# Side-chain replacements in a nanobody against an Actinomycetota nucleotidyltransferase

The surface that the nanobody covered on this Actinomycetota nucleotidyltransferase consisted of several strands and an adjoining loop, where exposed tryptophans and aliphatic side chains lay among charged residues.

Target sequence: MSRPRRILEPKSVRVSADAGGCPRQVAGHPIDAVRESWLVEDRWWTEAPLRRRYWEVVTDDGRDLVVFRDLEAGGWYRQRA

Starting nanobody: DVQLVESGGGLVHPGGSLRLSCAASGRISRIIDMGWFRQAPGKDREFVAAILWIGGITYYADSVQGRFTISRDNDKNSVYLQMNSLKPEDTAVYYCAAQAHLPGNQDGPGSVYWGRGTQVTVSS

Predicted structure:
């Protein structure tokens, strides 16, 4: 019924991260810069919010990307390119 | 630091419609989500609807699903609640809420900010 449109859903992506969890590559492209990082508690009004860490990064080909790590399950996702 | 200002409440007959608006202002680094909660006399505050700022995913309480629609205007830091087919049990004070980060505070969870509320009364 009130589902979000498919084109805006995050897509699973391969991310290589350093020991501190900071991403260093996205889909094989080295990251030249990290612009921002922030924590999200999705569904914070419930008793079990879902925690994600977002990263806004610039890859070596000059693209700005937003990725996040699901802190519950450990997977990485890309918010549209 | 963050102010949320609701508007659009009022008195309406059953079956009627209202549209609530909420604008966020102040020192905001990033809005994470905005939403609506309500509290009827003698009851606990309950979740109504929320929308994520990135991706636009929406959430609704079962009691309003199909009747209420949440939307956002990113340029105005605003969220809206279109309330259709209103019932007497929808009578409550409606509160806007936002999860947001302030400048320099992005390593932990964002804080939740609340508006002052706007009254919605559904009565014959």
């Amino acid at each position: 019924m009130s589902r979000p449109r498919r084109i805006l859903e995050p897509k699973s992506v391969r991310v290589s991260a350093d020991a501190g969890g900071c991403p260093r590559q996205v889909a094989g492209h080295p990251i030249d810069a990290v612009r921002e990082s922030w924590l999200v508690e999705d569904r914070w009004w419930t008793e079990a919010p879902l925690r994600r860490r977002y990263w806004e990064v610039v890859t070596d080909d000059g693209r700005d990307l937003v990725v996040f790590r699901d802190l519950e399950a450990g997977g990485w996702y890309r918010q549209r390119a | 630091d963050v102010q949320l200002v609701e508007s659009g409440g009022g008195l309406v007959h059953p079956g009627g419609s209202l549209r609530l608006s909420c604008a966020a202002s102040g020192r905001i680094s990033r809005i994470i989500d905005m939403g609506w909660f309500r509290q009827a006399p003698g009851k606990d505050r309950e979740f109504v609807a929320a929308i994520l700022w990135i991706g636009g995913i929406t959430y609704y309480a079962d009691s309003v699903q199909g009747r209420f629609t949440i939307s956002r205007d990113n340029d105005k830091n605003s969220v809206y609640l279109q309330m259709n087919s209103l019932k007497p049990e929808d009578t409550a004070v409606y509160y806007c809420a936002a999860q947001a980060h302030l400048p320099g505070n992005q390593d932990g969870p964002g804080s939740v900010y609340w508006g002052r509320g706007t009254q919605v009364t559904v009565s014959s």

Residues are numbered sequentially along each chain, without an antibody numbering scheme. All structures and binding effects came from computation rather than experiment.

In the starting model, binder Phe37, Phe47 and Trp114 gathered around the target's Trp44–Trp45 pair, while the binding loops CDR1, CDR2 and CDR3 reached along the strand leading to it. Each mutant was made from, and compared with, the best design so far, called the baseline.

1. Binding was examined for the D33A/D107S mutant, and the prediction was a large loss. Asp33 in CDR1 had hydrogen-bonded to target Trp44, and Asp107 in CDR3 had made a backbone hydrogen bond to target Arg53. Both replacements shortened a side chain and removed a negative charge, but the mutant could not be placed reliably on the target, so the cause remained open.

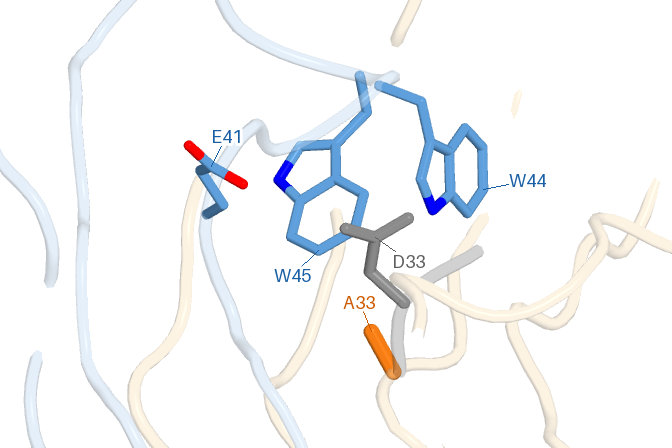
D33A is shown with the old side chain in gray, the new one in orange, and target Glu41, Trp44 and Trp45 in blue. Only one of the repeated predictions is pictured each time, with dashes for its possible hydrogen bonds; the description keeps to bonds found in a majority of the models.

2. G56R, Y59D and D107L together appeared detrimental to predicted binding. In CDR2, Gly56 had lacked a lasting contact, whereas Tyr59 had rested against target Arg43 and Trp45 and hydrogen-bonded to Asp42. No dependable complex emerged. Trading that ring for a carboxylate near an acidic residue was a plausible liability, though inseparable from the other replacements.

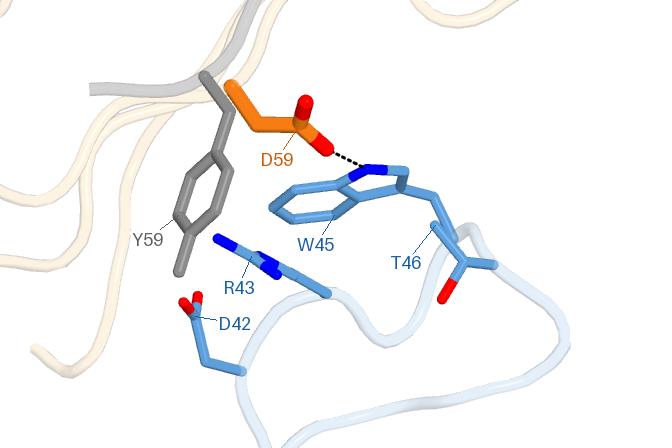
Y59D is shown beside target Asp42, Arg43, Trp45 and Thr46.

3. In CDR3, Q99R and G108T left modelled binding about as it was and were not kept. Binder Gln99 had hydrogen-bonded to the backbone of target Glu41; arginine formed a salt bridge with that residue and still leaned on Trp44. Thr108, like the glycine, only grazed target Leu39. Binder Ile54 gained packing while His101 and Asp107 lost hydrogen bonds, so gains and losses may have cancelled.

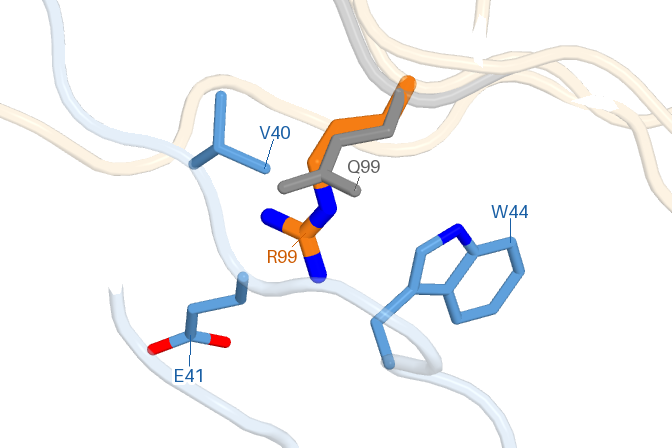
Q99R is shown with target Val40, Glu41 and Trp44.

4. The verdict on I57D, Y59W and G110N was poorer predicted binding. Ile57 in CDR2 had made no persistent contact, and Gly110 in CDR3 had only brushed target Leu39. Tryptophan may have been too bulky for the site of binder Tyr59, but the mutant's placement was too uncertain to tell.

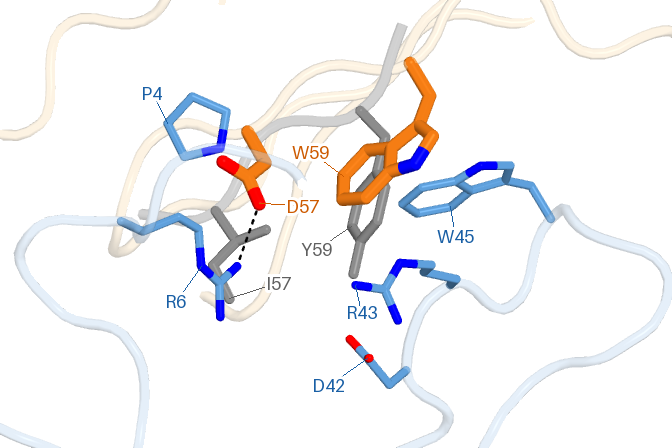
Y59W and I57D are shown near target Pro4, Arg6, Asp42, Arg43 and Trp45.

5. Incorporating I32V was predicted to boost affinity, and this mutant became the baseline. The CDR1 residue lay against target Val40 both before and after losing a methyl group, and binder Gln106 gained a backbone hydrogen bond to target Arg53. The smaller branched side chain perhaps preserved the hydrophobic contact while letting neighbouring loops settle.

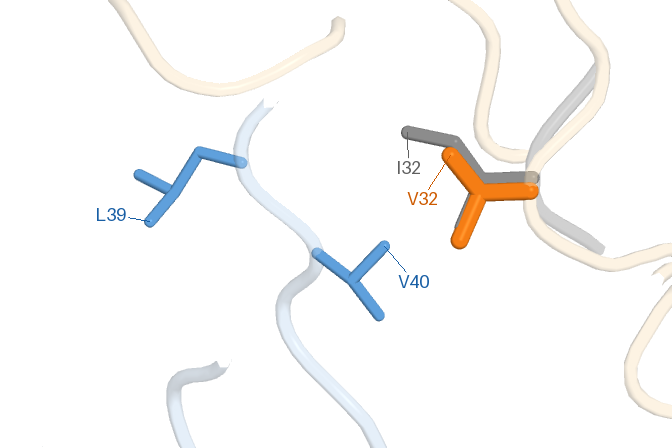
I32V is shown beside target Leu39 and Val40.

6. For the G108I/V112I mutant, the computed result was a gain in binding over the baseline, and both CDR3 replacements were kept. Ile108 still only skimmed target Leu39, and Ile112 met target Trp44 as valine had. Extra nonpolar surface may have helped, although no new contact explained the gain. Binder Tyr59 actually lost its hydrogen bond and packing with target Asp42.

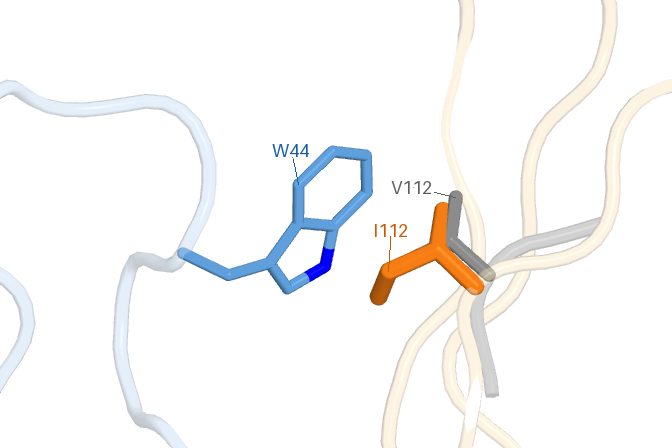
V112I is shown with target Trp44.

7. D33Q, T58D and S111T appeared inconsequential for predicted binding, and the baseline stood. Binder residue 33 exchanged its hydrogen bond to target Trp44 for one to Asp42 and settled against Trp45. Asp58 in CDR2 just reached target Arg3, while residue 111 in CDR3 remained without a steady partner. Binder Leu52, Ile54 and Tyr59 gained contacts, to no net benefit.

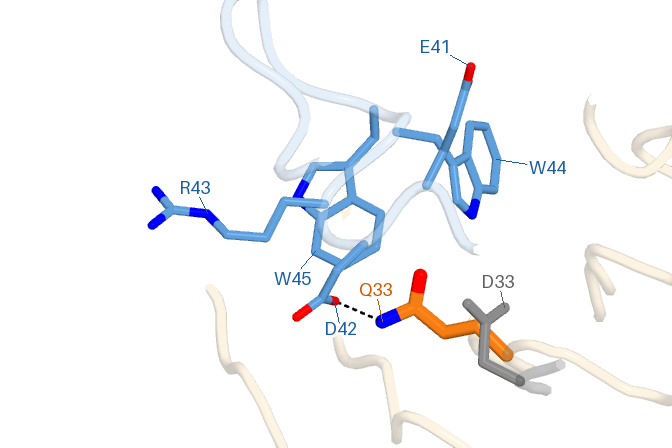
D33Q is shown with target residues Glu41 through Trp45.

8. In CDR1 and CDR2, D33Q and T58D left expected binding essentially unchanged, and the baseline again stood. Gln33 behaved as before, and Asp58 now formed a salt bridge with target Arg3. The same CDR2 gains returned, but binder Arg30 lost a salt bridge to target Glu56, and binder Ile54 and His101 drew away from target Trp38. Omitting S111T evidently mattered little.

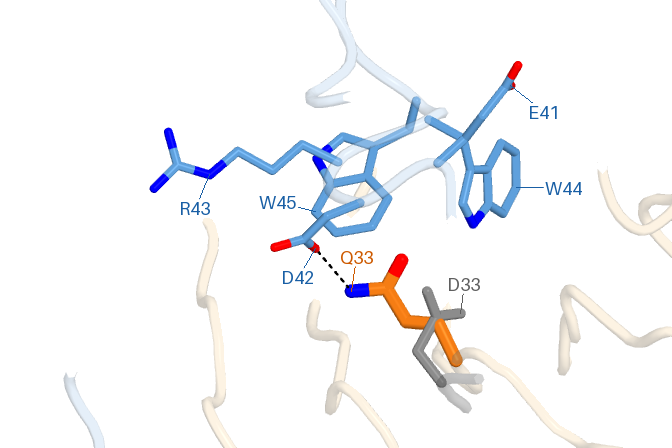
D33Q is shown near target Glu41, Asp42, Arg43, Trp44 and Trp45.

9. The outcome for Q99K, Q106R and I112V was much poorer predicted binding. Lys99 traded a hydrogen bond to the backbone of target Glu41 for a salt bridge. In CDR3, Gln106 had lain loosely along the strand; arginine paired with target Glu36, rested on Trp38 and made a backbone hydrogen bond with Leu39. Val112 stayed against target Trp44. These favourable-looking contacts did not explain the loss.

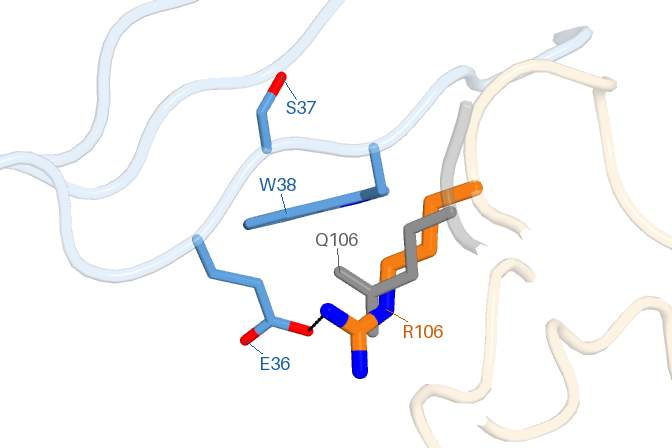
Q106R is shown beside target Glu36, Ser37 and Trp38.

10. Incorporating Q99N and G110P was expected to reduce affinity sharply. Asn99 retained contact with target Trp44 but lost the hydrogen bond to the Glu41 backbone, plausibly because its amide had a shorter reach. Pro110 made only glancing contacts with target Leu39, Val40 and Glu41, and its ring may have restricted a conformation that glycine allowed. Either replacement could have been responsible.

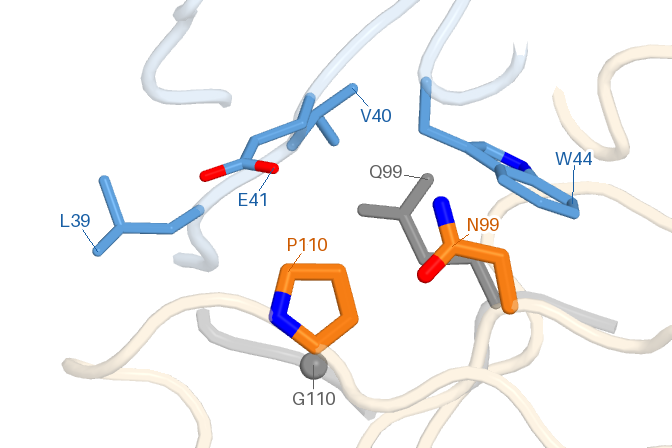
Q99N and G110P are shown with target Leu39, Val40, Glu41 and Trp44.

11. When the L52R/Q99K/Q106P mutant was examined, the result was a large loss of computed binding. Leu52 in CDR2 had lightly touched target Asp42, Gln99 had engaged target Glu41 and Trp44, and Gln106 had skirted the strand. The replacements added positive charge and removed a backbone hydrogen-bond donor, but no trustworthy bound structure showed which mattered.

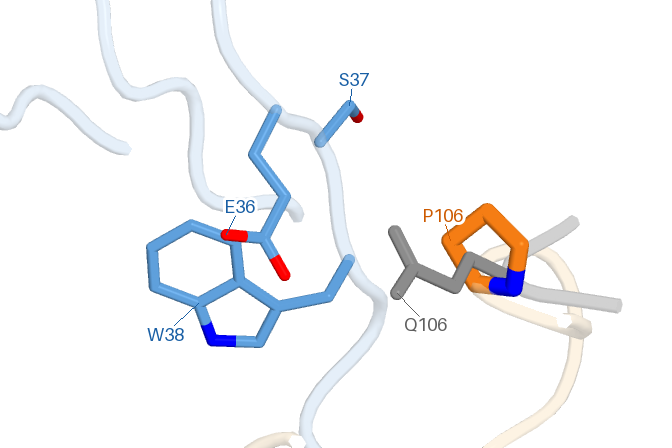
Q106P is shown near target Glu36, Ser37 and Trp38.

12. Q99K, H101Y and Q106P appeared severely detrimental to predicted binding. His101 in CDR3 had lain against target Trp38 and Leu39 and hydrogen-bonded to the Leu39 backbone, a geometry that tyrosine might not reproduce. The binding mode was again unresolved, and the two replacements shared with mutant 11 were equally suspect.

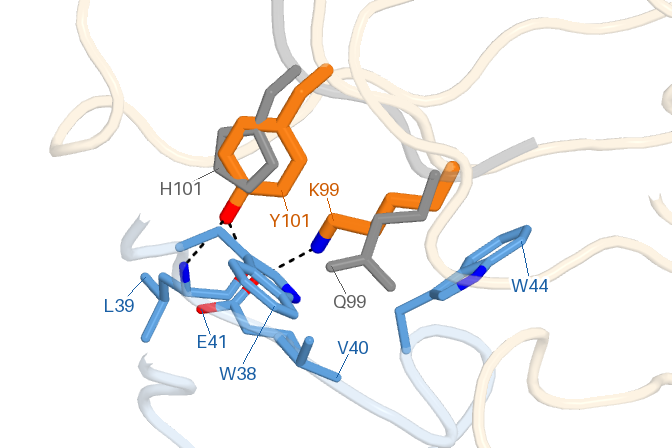
Q99K and H101Y are shown with target Trp38 through Glu41 and Trp44.

13. Across CDR2 and CDR3, L52I, I54T and P109A weakened modelled binding. Ile54 had contacted target Trp38, Val66 and Gln79, whereas the smaller, more polar threonine kept only Gln79. Ala109 scarcely reached target Leu39, on which proline had rested, and Ile52 made only marginal contacts. Diminished hydrophobic packing was a likely explanation.

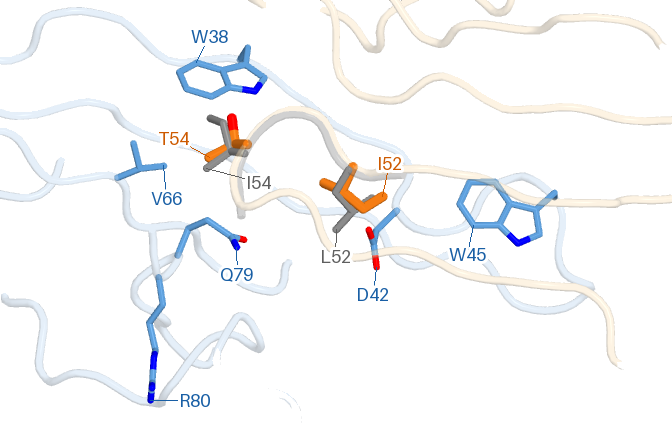
I54T and L52I are shown with target Trp38, Asp42, Trp45, Val66 and Gln79.

14. The conclusion for I57M, G110S and I112V was poorer expected binding. In this baseline, binder Ile57 lay against target Leu8 and Glu9, and methionine retained only Glu9. Ser110 brushed target Leu39 and Glu41, and Val112 stayed on target Trp44. Lost nonpolar contact or reduced loop flexibility may have outweighed a new hydrogen bond from binder Ser29 to target Glu36.

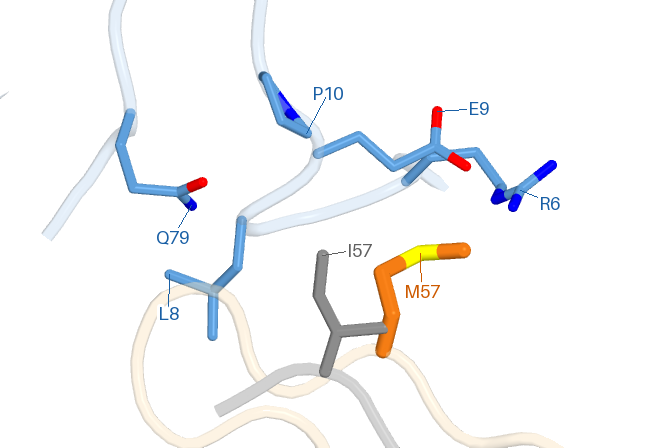
I57M is shown near target Arg6, Leu8, Glu9, Pro10 and Gln79.

15. Incorporating I57S and I108S was predicted to reduce affinity. Ser57 hydrogen-bonded to the backbone of target Leu8 but gave up isoleucine's packing, while residue 108 remained at the edge of target Leu39. The result suggested that nonpolar bulk was useful at one or both positions.

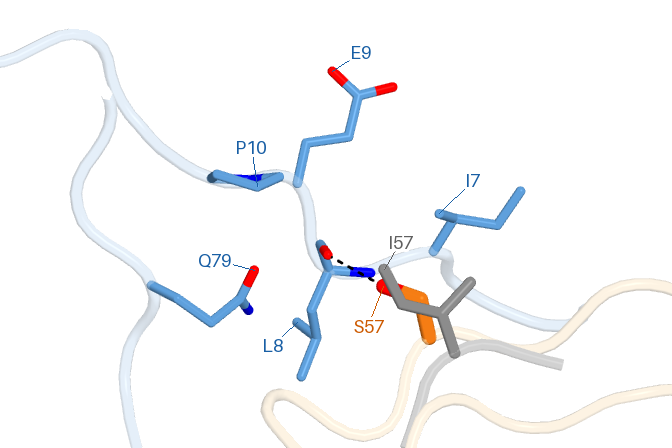
I57S is shown with target Ile7 through Pro10 and Gln79.

16. For the D33Q/T58D/N105Q mutant, the result was a gain in predicted binding, and all three replacements were kept. Gln33 again engaged target Asp42 and Trp45 in place of Trp44. Binder Leu52 and Tyr59 regained target Asp42, binder Ile54 shifted from target Trp38 to Tyr54, and binder Arg30 lost target Glu56. Comparison with mutant 8 pointed to N105Q in CDR3 as decisive in this background. The contacts did not say why, since neither Gln105 nor Asp58 touched the target consistently.

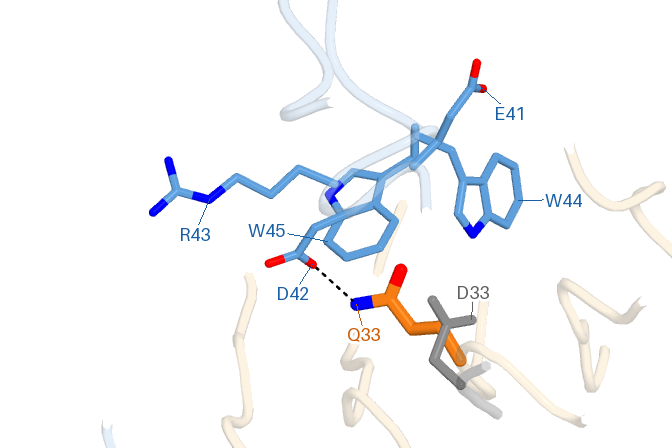
D33Q is shown beside the target segment from Glu41 to Trp45.

The best design overall was mutant 16, carrying I32V, D33Q, T58D, N105Q, G108I and V112I. It was predicted to bind far better than the starting nanobody, with moderate confidence in the modelled interface.

Final nanobody: DVQLVESGGGLVHPGGSLRLSCAASGRISRIVQMGWFRQAPGKDREFVAAILWIGGIDYYADSVQGRFTISRDNDKNSVYLQMNSLKPEDTAVYYCAAQAHLPGQQDIPGSIYWGRGTQVTVSS

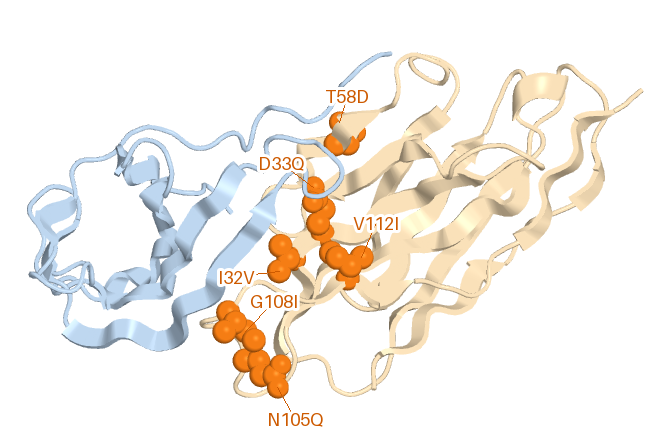
The whole final complex is shown with the target in pale blue, the binder in pale orange, and side chains that differ from the start as orange spheres.

The predictions favoured a binder that enclosed target Trp44 and Trp45 with aromatic side chains at positions 37, 47, 59 and 114, small alanines at 50 and 97, and isoleucine at 112. Nonpolar packing continued with binder Val32 on target Val40, binder Ile54 on target Tyr54 and Val66, and binder Pro109 on target Leu39. Polar groups lined the same stretch: binder Gln99, His101 and Gln106 hydrogen-bonded to the target backbone, and binder Gln33 and Tyr59 to target Asp42. Binder Arg30 and Asp107 complemented the charges of target Glu36 and Arg53, respectively.

The disfavoured replacements were all tested in combinations, so each warning is provisional. The predictions argued against alanine at binder position 33, aspartate or tryptophan at 59, lysine or asparagine at 99, and arginine or proline at 106. They also argued against replacing Gly110 or giving up isoleucine at 54, 57, 108 and 112. Overall, they favoured modest adjustments of side-chain size that preserved hydrophobic packing over the addition of positive charge.